# Antibody variants against a Segatella buccae FMN-binding domain protein

The target is an FMN-binding domain protein from Segatella buccae, and the sequence used may cover only one domain. The site combines two loop segments with helical surfaces that carry both aromatic and charged side chains.

Target sequence: MKGIKYLAAASMVAAAVVFMSASDSSISQSGDTTVVNTTLIGKNIRGFKGQTPVKIFIKDNKVVKVEALDNKETPKFFNRAKAVLAEFSGKSVSKADKMKVDGVSGATYSSKALIENVQTGLKYYKEQAKK

Starting antibody Fv: VH: QVQLVQSGAEVKKPGASVKVSCKAFGYTFTDYAIHWVRQAPGQGLEWVGWRTPQPEPPRYAQKFQGRVTMTRDTSISTAYMELSRLRSDDTAVYYCARRPKLVNNVFESWGQGTMVTVSS VL: DIQMTQSPSSVSASVGDRVTIACQASQYIADRVNWYQQRPGKAPQLLIYKADNLESGVPSRFSGSGSGTDFTLTINSLQPEDFATYYCQQSLGEPSTFGGGTKLEIK

A model of the two together, with the target as the first chain:
Amino acid sequence: MKGIKYLAAASMVAAAVVFMSASDSSISQSGDTTVVNTTLIGKNIRGFKGQTPVKIFIKDNKVVKVEALDNKETPKFFNRAKAVLAEFSGKSVSKADKMKVDGVSGATYSSKALIENVQTGLKYYKEQAKK
Amino acid sequence: QVQLVQSGAEVKKPGASVKVSCKAFGYTFTDYAIHWVRQAPGQGLEWVGWRTPQPEPPRYAQKFQGRVTMTRDTSISTAYMELSRLRSDDTAVYYCARRPKLVNNVFESWGQGTMVTVSS
Amino acid sequence: DIQMTQSPSSVSASVGDRVTIACQASQYIADRVNWYQQRPGKAPQLLIYKADNLESGVPSRFSGSGSGTDFTLTINSLQPEDFATYYCQQSLGEPSTFGGGTKLEIK
């Protein structure tokens, strides 16, 4: 009786672990931090050469940080454009969503696309938080 | 206050080119991008492309790629759109529009429009 | 490209009526919808930006709502000067795209 119970439990745990594999969802949880990935919801936001998706890390309804994801932008100009992402750190989601952030002169396409990705992601987060 | 004044109407034959100007007043021209939007007679609005006054390349809608050139002369606060190899279905009113300095593509100020007629 | 489907294509209404115009995006665009009024022979003029923000100088009888893919423009207490064509525009993706327009005729 006990041996059958342990075998059944082990099989169910292994199956659950297999089906808990990585998700492409735009919102996920990493510890106490919610992560918004704009790859899908921002797929039509275009920088200079292509999309500029971001990950937005949110804890207690505040933006902890924003990371740029892989893209095809020209590295020299993209590194300058990334400076806009720091403007969002430490802001509440509701303030960051409404913030007016200037683009970077000389890197207008990349910086505009980054800002739009962040604010689209924050809007999406707010909508999902009500579900 | 903000005003965009466009060049006058043009009549062109198929295969020709047209260059439309858009002179800006009442703001710092080098701070704001200019978009171009066209409207065929009795039809809706179609985005053509945009350019910053900075030395960055312009962006064009795919259907105009290779036929449109957007330039500017910052010394006279003027944007230009040139469309080449004109066809009869290029007959439209061409508008310049300014978006805000911030990153939304809202067209808050429009030029009066330039009618371009392409006929044989 | 993001398609914007606008309806109705035309509407006939009386002074004082309430008119609603709908716009649907082919994919998620958050709140990045703007509404323009175009009078015959004139350039478009901005009415509403970011779904529900009234542009300065626009009468309060105009309002916008929606998020995600479904958006509306509402005109309360229609006035004779509201005779025009109305366009929605998505401003999230490139190229920016417009709805087909709604011609408002006033009896």

Residues are numbered sequentially along each chain, not by an antibody scheme. All structures and effects on binding described here are computed predictions, not laboratory measurements.

## Step 1. Heavy-chain position 56

Changing heavy-chain glutamate 56 to arginine is predicted to impair binding severely. In CDR-H2, Glu56 lies against target Gly106 through Tyr109, hydrogen-bonding to the backbone of Ala107 and Thr108 and to the Thr108 side chain. Arginine instead touches target Phe77 and Tyr109 and bonds to the Gly106 backbone. This turn into a helix probably needs a hydrogen-bond acceptor, which the arginine side chain cannot supply. Glu56 stays.

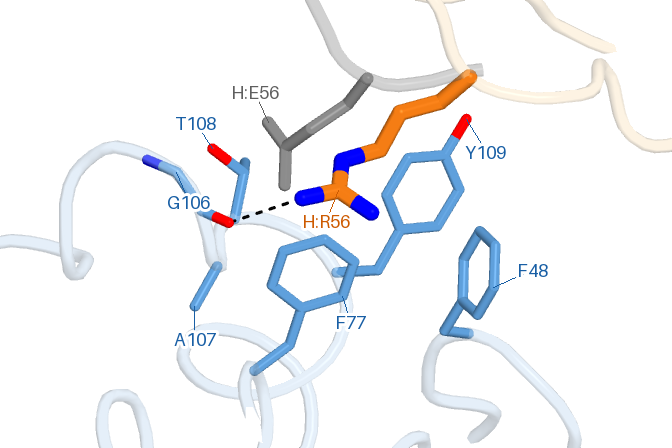
Heavy-chain glutamate 56 (gray) to arginine (orange), with target Phe48, Phe77 and Gly106 through Tyr109 in blue. Only one of the repeated predictions is pictured each time, with dashes for its possible hydrogen bonds; the text follows the consensus of the predictions, so the two can differ.

## Step 2. Heavy-chain position 102

With heavy-chain leucine 102 changed to asparagine, predicted affinity increases. Both CDR-H3 side chains rest against target Lys100, and light-chain Ala30 gains contact with target Thr120. A polar amide may suit this charged target loop better than leucine does. Asn102 is carried forward.

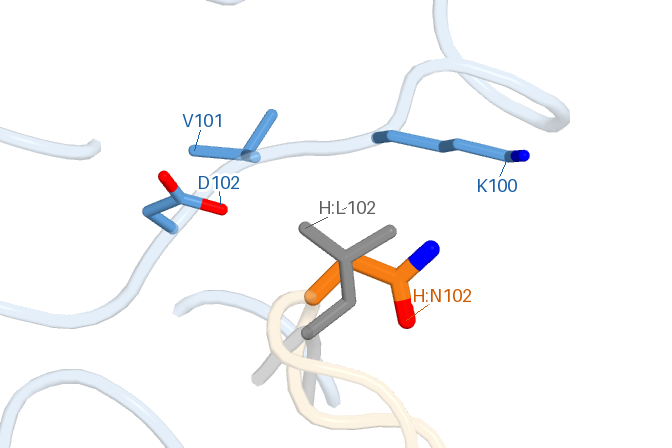
Heavy-chain leucine 102 to asparagine, beside target Lys100, Val101 and Asp102.

## Step 3. Light-chain position 31

The replacement of light-chain aspartate 31 to serine is predicted to be strongly deleterious. Serine keeps this CDR-L1 position's contact with target Lys123 and removes a negative charge near target Asp97, so the contacts do not explain the loss. Attraction between aspartate and the lysine may matter. Asp31 is retained.

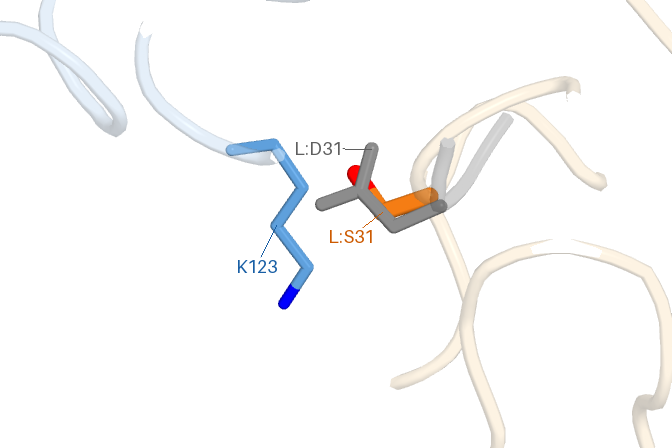
Light-chain aspartate 31 to serine, next to target Lys123.

## Step 4. Heavy-chain position 52 and light-chain position 92

Heavy-chain threonine 52 to valine is paired with light-chain leucine 92 to glutamine, and the modelled interface improves. In CDR-H2, Val52 settles against target Thr108, which threonine only grazes. In CDR-L3, Leu92 touches target Ile45 and Thr120. Glutamine keeps the Ile45 contact, reaches target Glu116, and hydrogen-bonds to Thr120 and the target Ile41 backbone. Either closer packing or the new bonds could account for the gain, and both replacements join the best design so far.

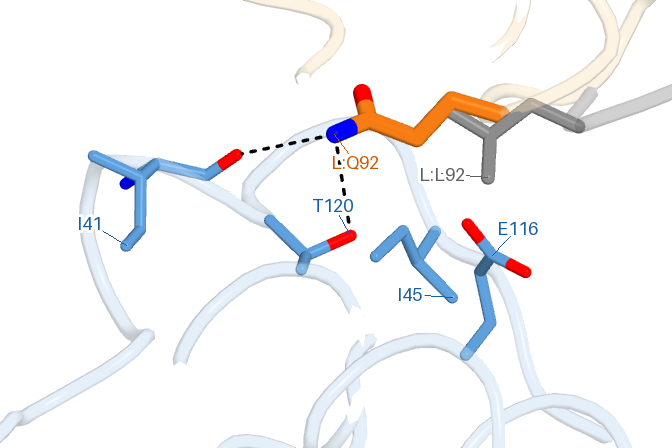
Light-chain leucine 92 to glutamine, among target Ile41, Ile45, Glu116 and Thr120.

## Step 5. Heavy-chain positions 52 and 58

Predicted affinity decreases on changing heavy-chain valine 52 to leucine and proline 58 to threonine. Leu52 touches target Tyr109 as well as Thr108, while position 58 only brushes Tyr109 either way. Farther off, light-chain Asp31 loses a salt bridge to target Lys123, and light-chain Gln92 loses its bond to target Ile41. The altered CDR-H2 may disturb how the light chain sits. Neither replacement is kept.

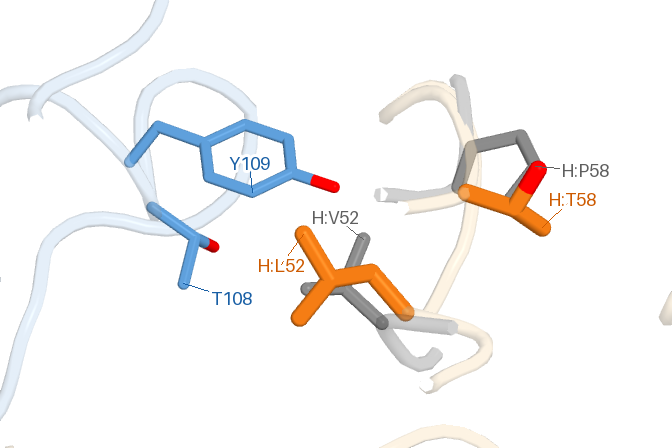
Heavy-chain valine 52 to leucine and proline 58 to threonine, with target Thr108 and Tyr109.

## Step 6. Heavy-chain position 58 and light-chain position 93

Combining heavy-chain proline 58 to isoleucine with light-chain glycine 93 to threonine makes the modelled interface deteriorate sharply. Position 58 remains marginal. In CDR-L3, Gly93 hardly meets target Asn44 and Ile45, whereas threonine presses against Asn44 and bonds to its backbone. However, the pose shifts, and light-chain Tyr28, Gln92 and Glu94 lose their bonds to the target backbone. The CDR-L3 loop may need glycine's small size, though losing the proline could also contribute. Both replacements are dropped.

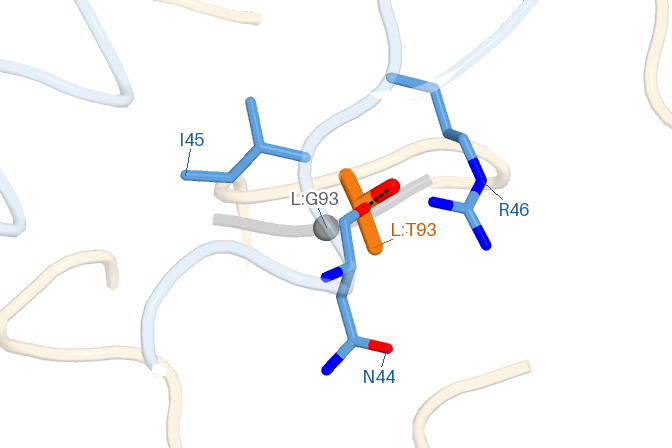
Light-chain glycine 93 to threonine, alongside target Asn44, Ile45 and Arg46.

## Step 7. Light-chain position 27

Changing light-chain glutamine 27 to tyrosine is predicted to improve binding. In CDR-L1, glutamine touches target Lys43 and hydrogen-bonds to target Asn44. Tyrosine trades that bond for one to the target Leu40 backbone and lies against both Leu40 and Lys43. Its ring plausibly covers more of their nonpolar surface. Tyr27 is carried forward.

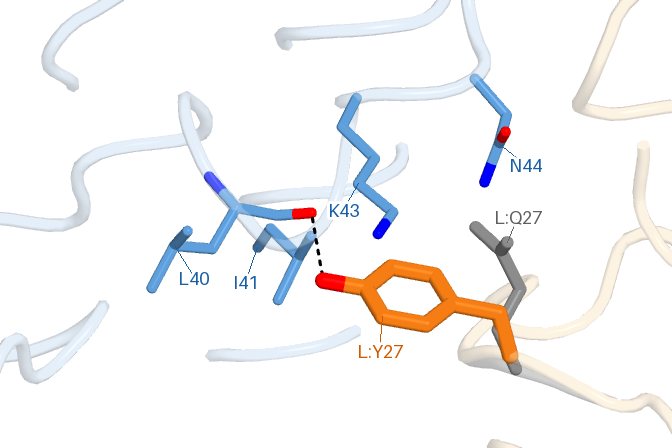
Light-chain glutamine 27 to tyrosine, near target Leu40, Ile41, Lys43 and Asn44.

## Step 8. Light-chain positions 27 and 92

Returning light-chain tyrosine 27 to glutamine and glutamine 92 to leucine is predicted to be deleterious. Gln27 regains its bond to target Asn44 but gives up the contacts with Leu40 and Lys43. Leu92 fits against target Ile45, Glu116 and Thr120 without glutamine's hydrogen bonds. The result agrees with steps 4 and 7 but does not separate the two positions. Tyr27 and Gln92 stay.

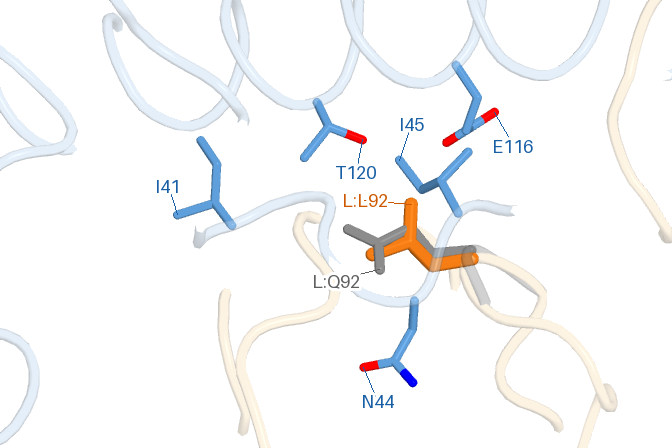
Light-chain glutamine 92 to leucine, with target Ile41, Ile45, Glu116 and Thr120.

## Step 9. Light-chain positions 27 and 28

Light-chain tyrosine 27 to isoleucine comes with tyrosine 28 to phenylalanine, and predicted affinity decreases. Ile27 still touches target Lys43 but loses Leu40. Phe28 stays against target Thr120, Tyr124 and Glu127 and swaps Ile41 for Lys123, but lacks tyrosine's bonds to Glu127 and the Tyr124 backbone. The missing hydroxyls are a plausible cause, with each position's share unknown. Both tyrosines are retained.

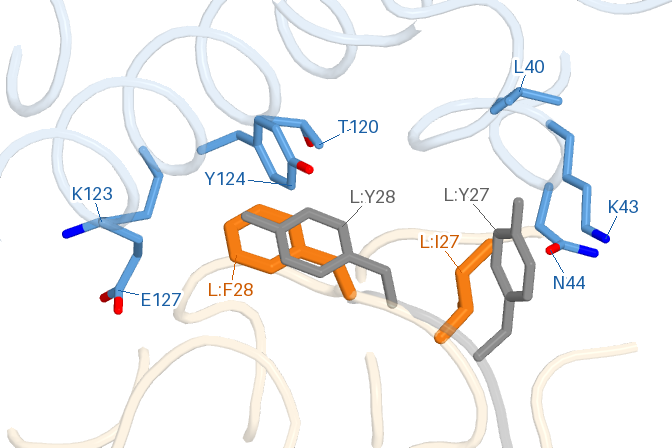
Light-chain tyrosine 27 to isoleucine and tyrosine 28 to phenylalanine, with target Leu40, Lys43, Tyr124 and Glu127.

## Step 10. Heavy-chain position 102

Changing heavy-chain asparagine 102 to tryptophan is predicted to be neutral. In the best design so far, asparagine touches target Lys100 and hydrogen-bonds to target Asp102. Tryptophan keeps only the lysine contact, its broad ring perhaps offsetting the lost bond. Polarity alone therefore seems an incomplete explanation of step 2. Asn102 stays.

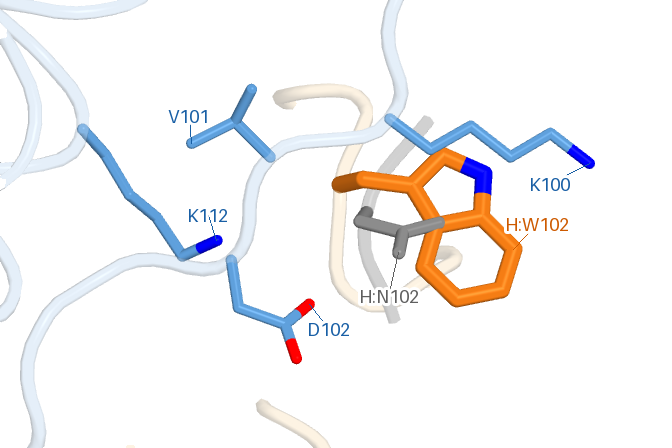
Heavy-chain asparagine 102 to tryptophan, near target Lys100, Val101, Asp102 and Lys112.

## Step 11. Heavy-chain position 102

Predicted affinity is about the same after changing heavy-chain asparagine 102 to glutamate. A salt bridge with target Lys100 takes the place of the hydrogen bond to target Asp102. The two interactions may be of similar worth here, and the replacement is not adopted.

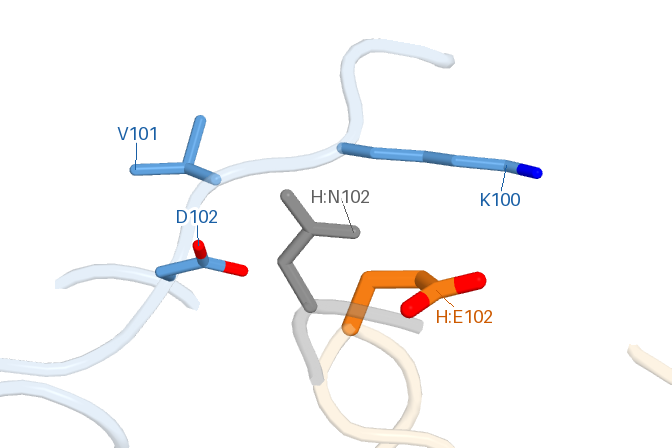
Heavy-chain asparagine 102 to glutamate, beside target Lys100, Val101 and Asp102.

## Step 12. Heavy-chain position 56

Shortening heavy-chain glutamate 56 to aspartate leaves predicted affinity essentially unchanged. Aspartate still bonds to the backbone of target Gly106 and Thr108 and to the Thr108 side chain, but loses Ala107, while neighboring CDR-H2 contacts rearrange. Together with step 1, this suggests that the carboxylate matters more than its reach. Glu56 remains.

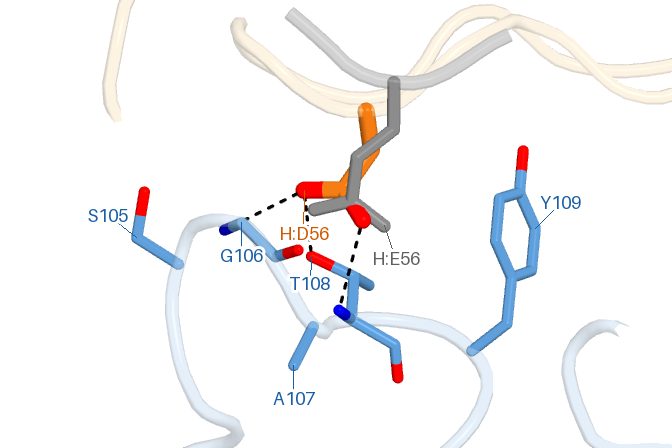
Heavy-chain glutamate 56 to aspartate, against target Ser105 through Tyr109.

## Step 13. Light-chain positions 28 and 31

The modelled interface deteriorates greatly on changing light-chain tyrosine 28 to serine and aspartate 31 to asparagine. Tyr28 spans target Ile41, Thr120, Tyr124 and Glu127, whereas serine finds no lasting contact. Asn31 still touches target Lys123 but, like serine in step 3, carries no charge. Both losses probably contribute, and neither replacement is kept.

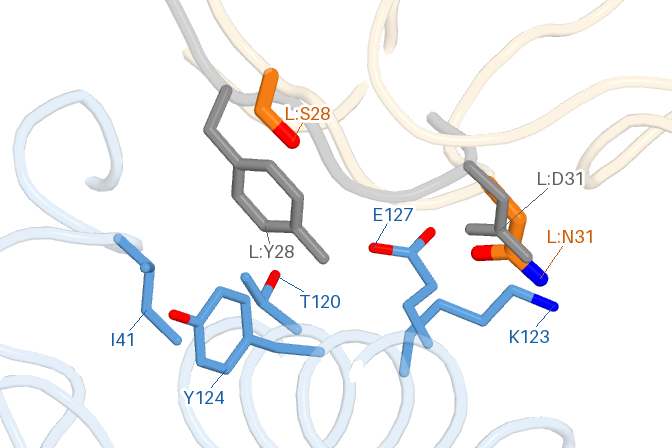
Light-chain tyrosine 28 to serine and aspartate 31 to asparagine, with target Ile41, Thr120, Lys123, Tyr124 and Glu127.

## Step 14. Heavy-chain position 57 and light-chain position 28

Together, heavy-chain proline 57 to leucine and light-chain tyrosine 28 to asparagine are predicted to impair binding severely. Pro57, in CDR-H2, rests on target Phe48 and bonds through its backbone to target Tyr109, while Tyr28 holds the helix bearing target Tyr124. The variant cannot be placed reliably on the target, so its contacts are unknown. Disturbing both chains' footholds may be responsible, and both replacements are discarded.

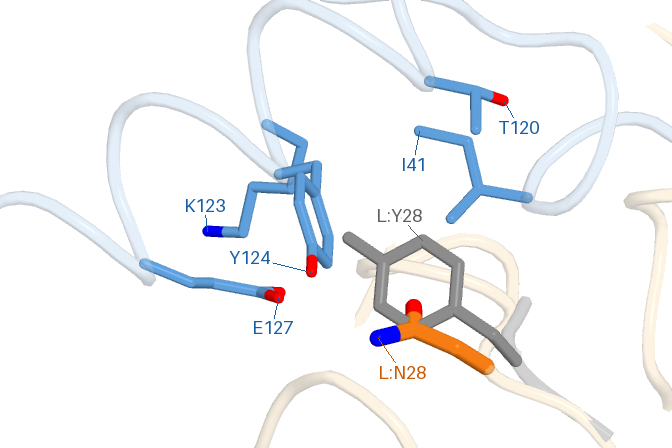
Light-chain tyrosine 28 to asparagine, overlaid on the earlier design's pose, with target Ile41, Thr120, Lys123, Tyr124 and Glu127.

## The best design

The design from step 7 ranks highest, with predicted binding far better than that of the start. It carries heavy-chain Val52 and Asn102 and light-chain Tyr27 and Gln92, and its interface is modelled with confidence.

Final sequence: VH: QVQLVQSGAEVKKPGASVKVSCKAFGYTFTDYAIHWVRQAPGQGLEWVGWRVPQPEPPRYAQKFQGRVTMTRDTSISTAYMELSRLRSDDTAVYYCARRPKNVNNVFESWGQGTMVTVSS VL: DIQMTQSPSSVSASVGDRVTIACQASYYIADRVNWYQQRPGKAPQLLIYKADNLESGVPSRFSGSGSGTDFTLTINSLQPEDFATYYCQQSQGEPSTFGGGTKLEIK

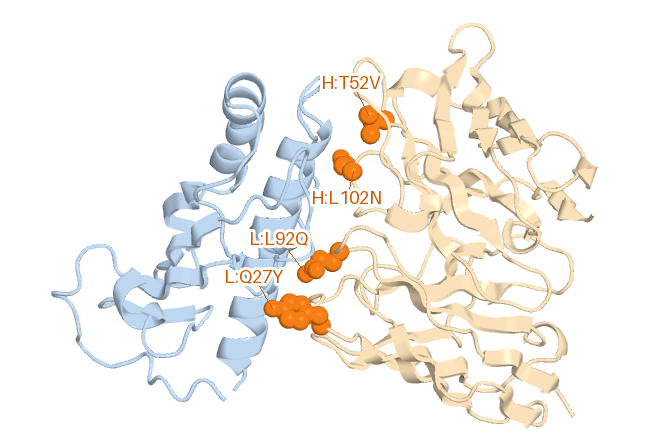
The final complex, with the target pale blue, the binder pale orange and side chains that differ from the start as orange spheres.

## What this target wants from a binder

On the heavy chain, the predictions favor glutamate or aspartate at position 56, facing the backbone of target Gly106 through Thr108. Around it, heavy-chain Trp50, Val52 and Pro57 cover target Thr108, Tyr109 and Phe48. Heavy-chain position 102 is more tolerant: asparagine outranks leucine, and tryptophan and glutamate do about as well as asparagine.

On the light chain, they favor side chains that both pack and hydrogen-bond: tyrosine at 27 against target Leu40 and Lys43, tyrosine at 28 against target Tyr124 and Glu127, and glutamine at 92 between target Ile41 and Thr120. They also favor aspartate at 31 near target Lys123. Light-chain Arg32 pairs with target Glu116, though no step varies it.

The predictions argue most directly against arginine at heavy-chain 56 and serine at light-chain 31. On the evidence of paired replacements only, they also discourage shrinking light-chain Tyr28, enlarging light-chain Gly93 or heavy-chain Val52, and replacing heavy-chain Pro57 or Pro58.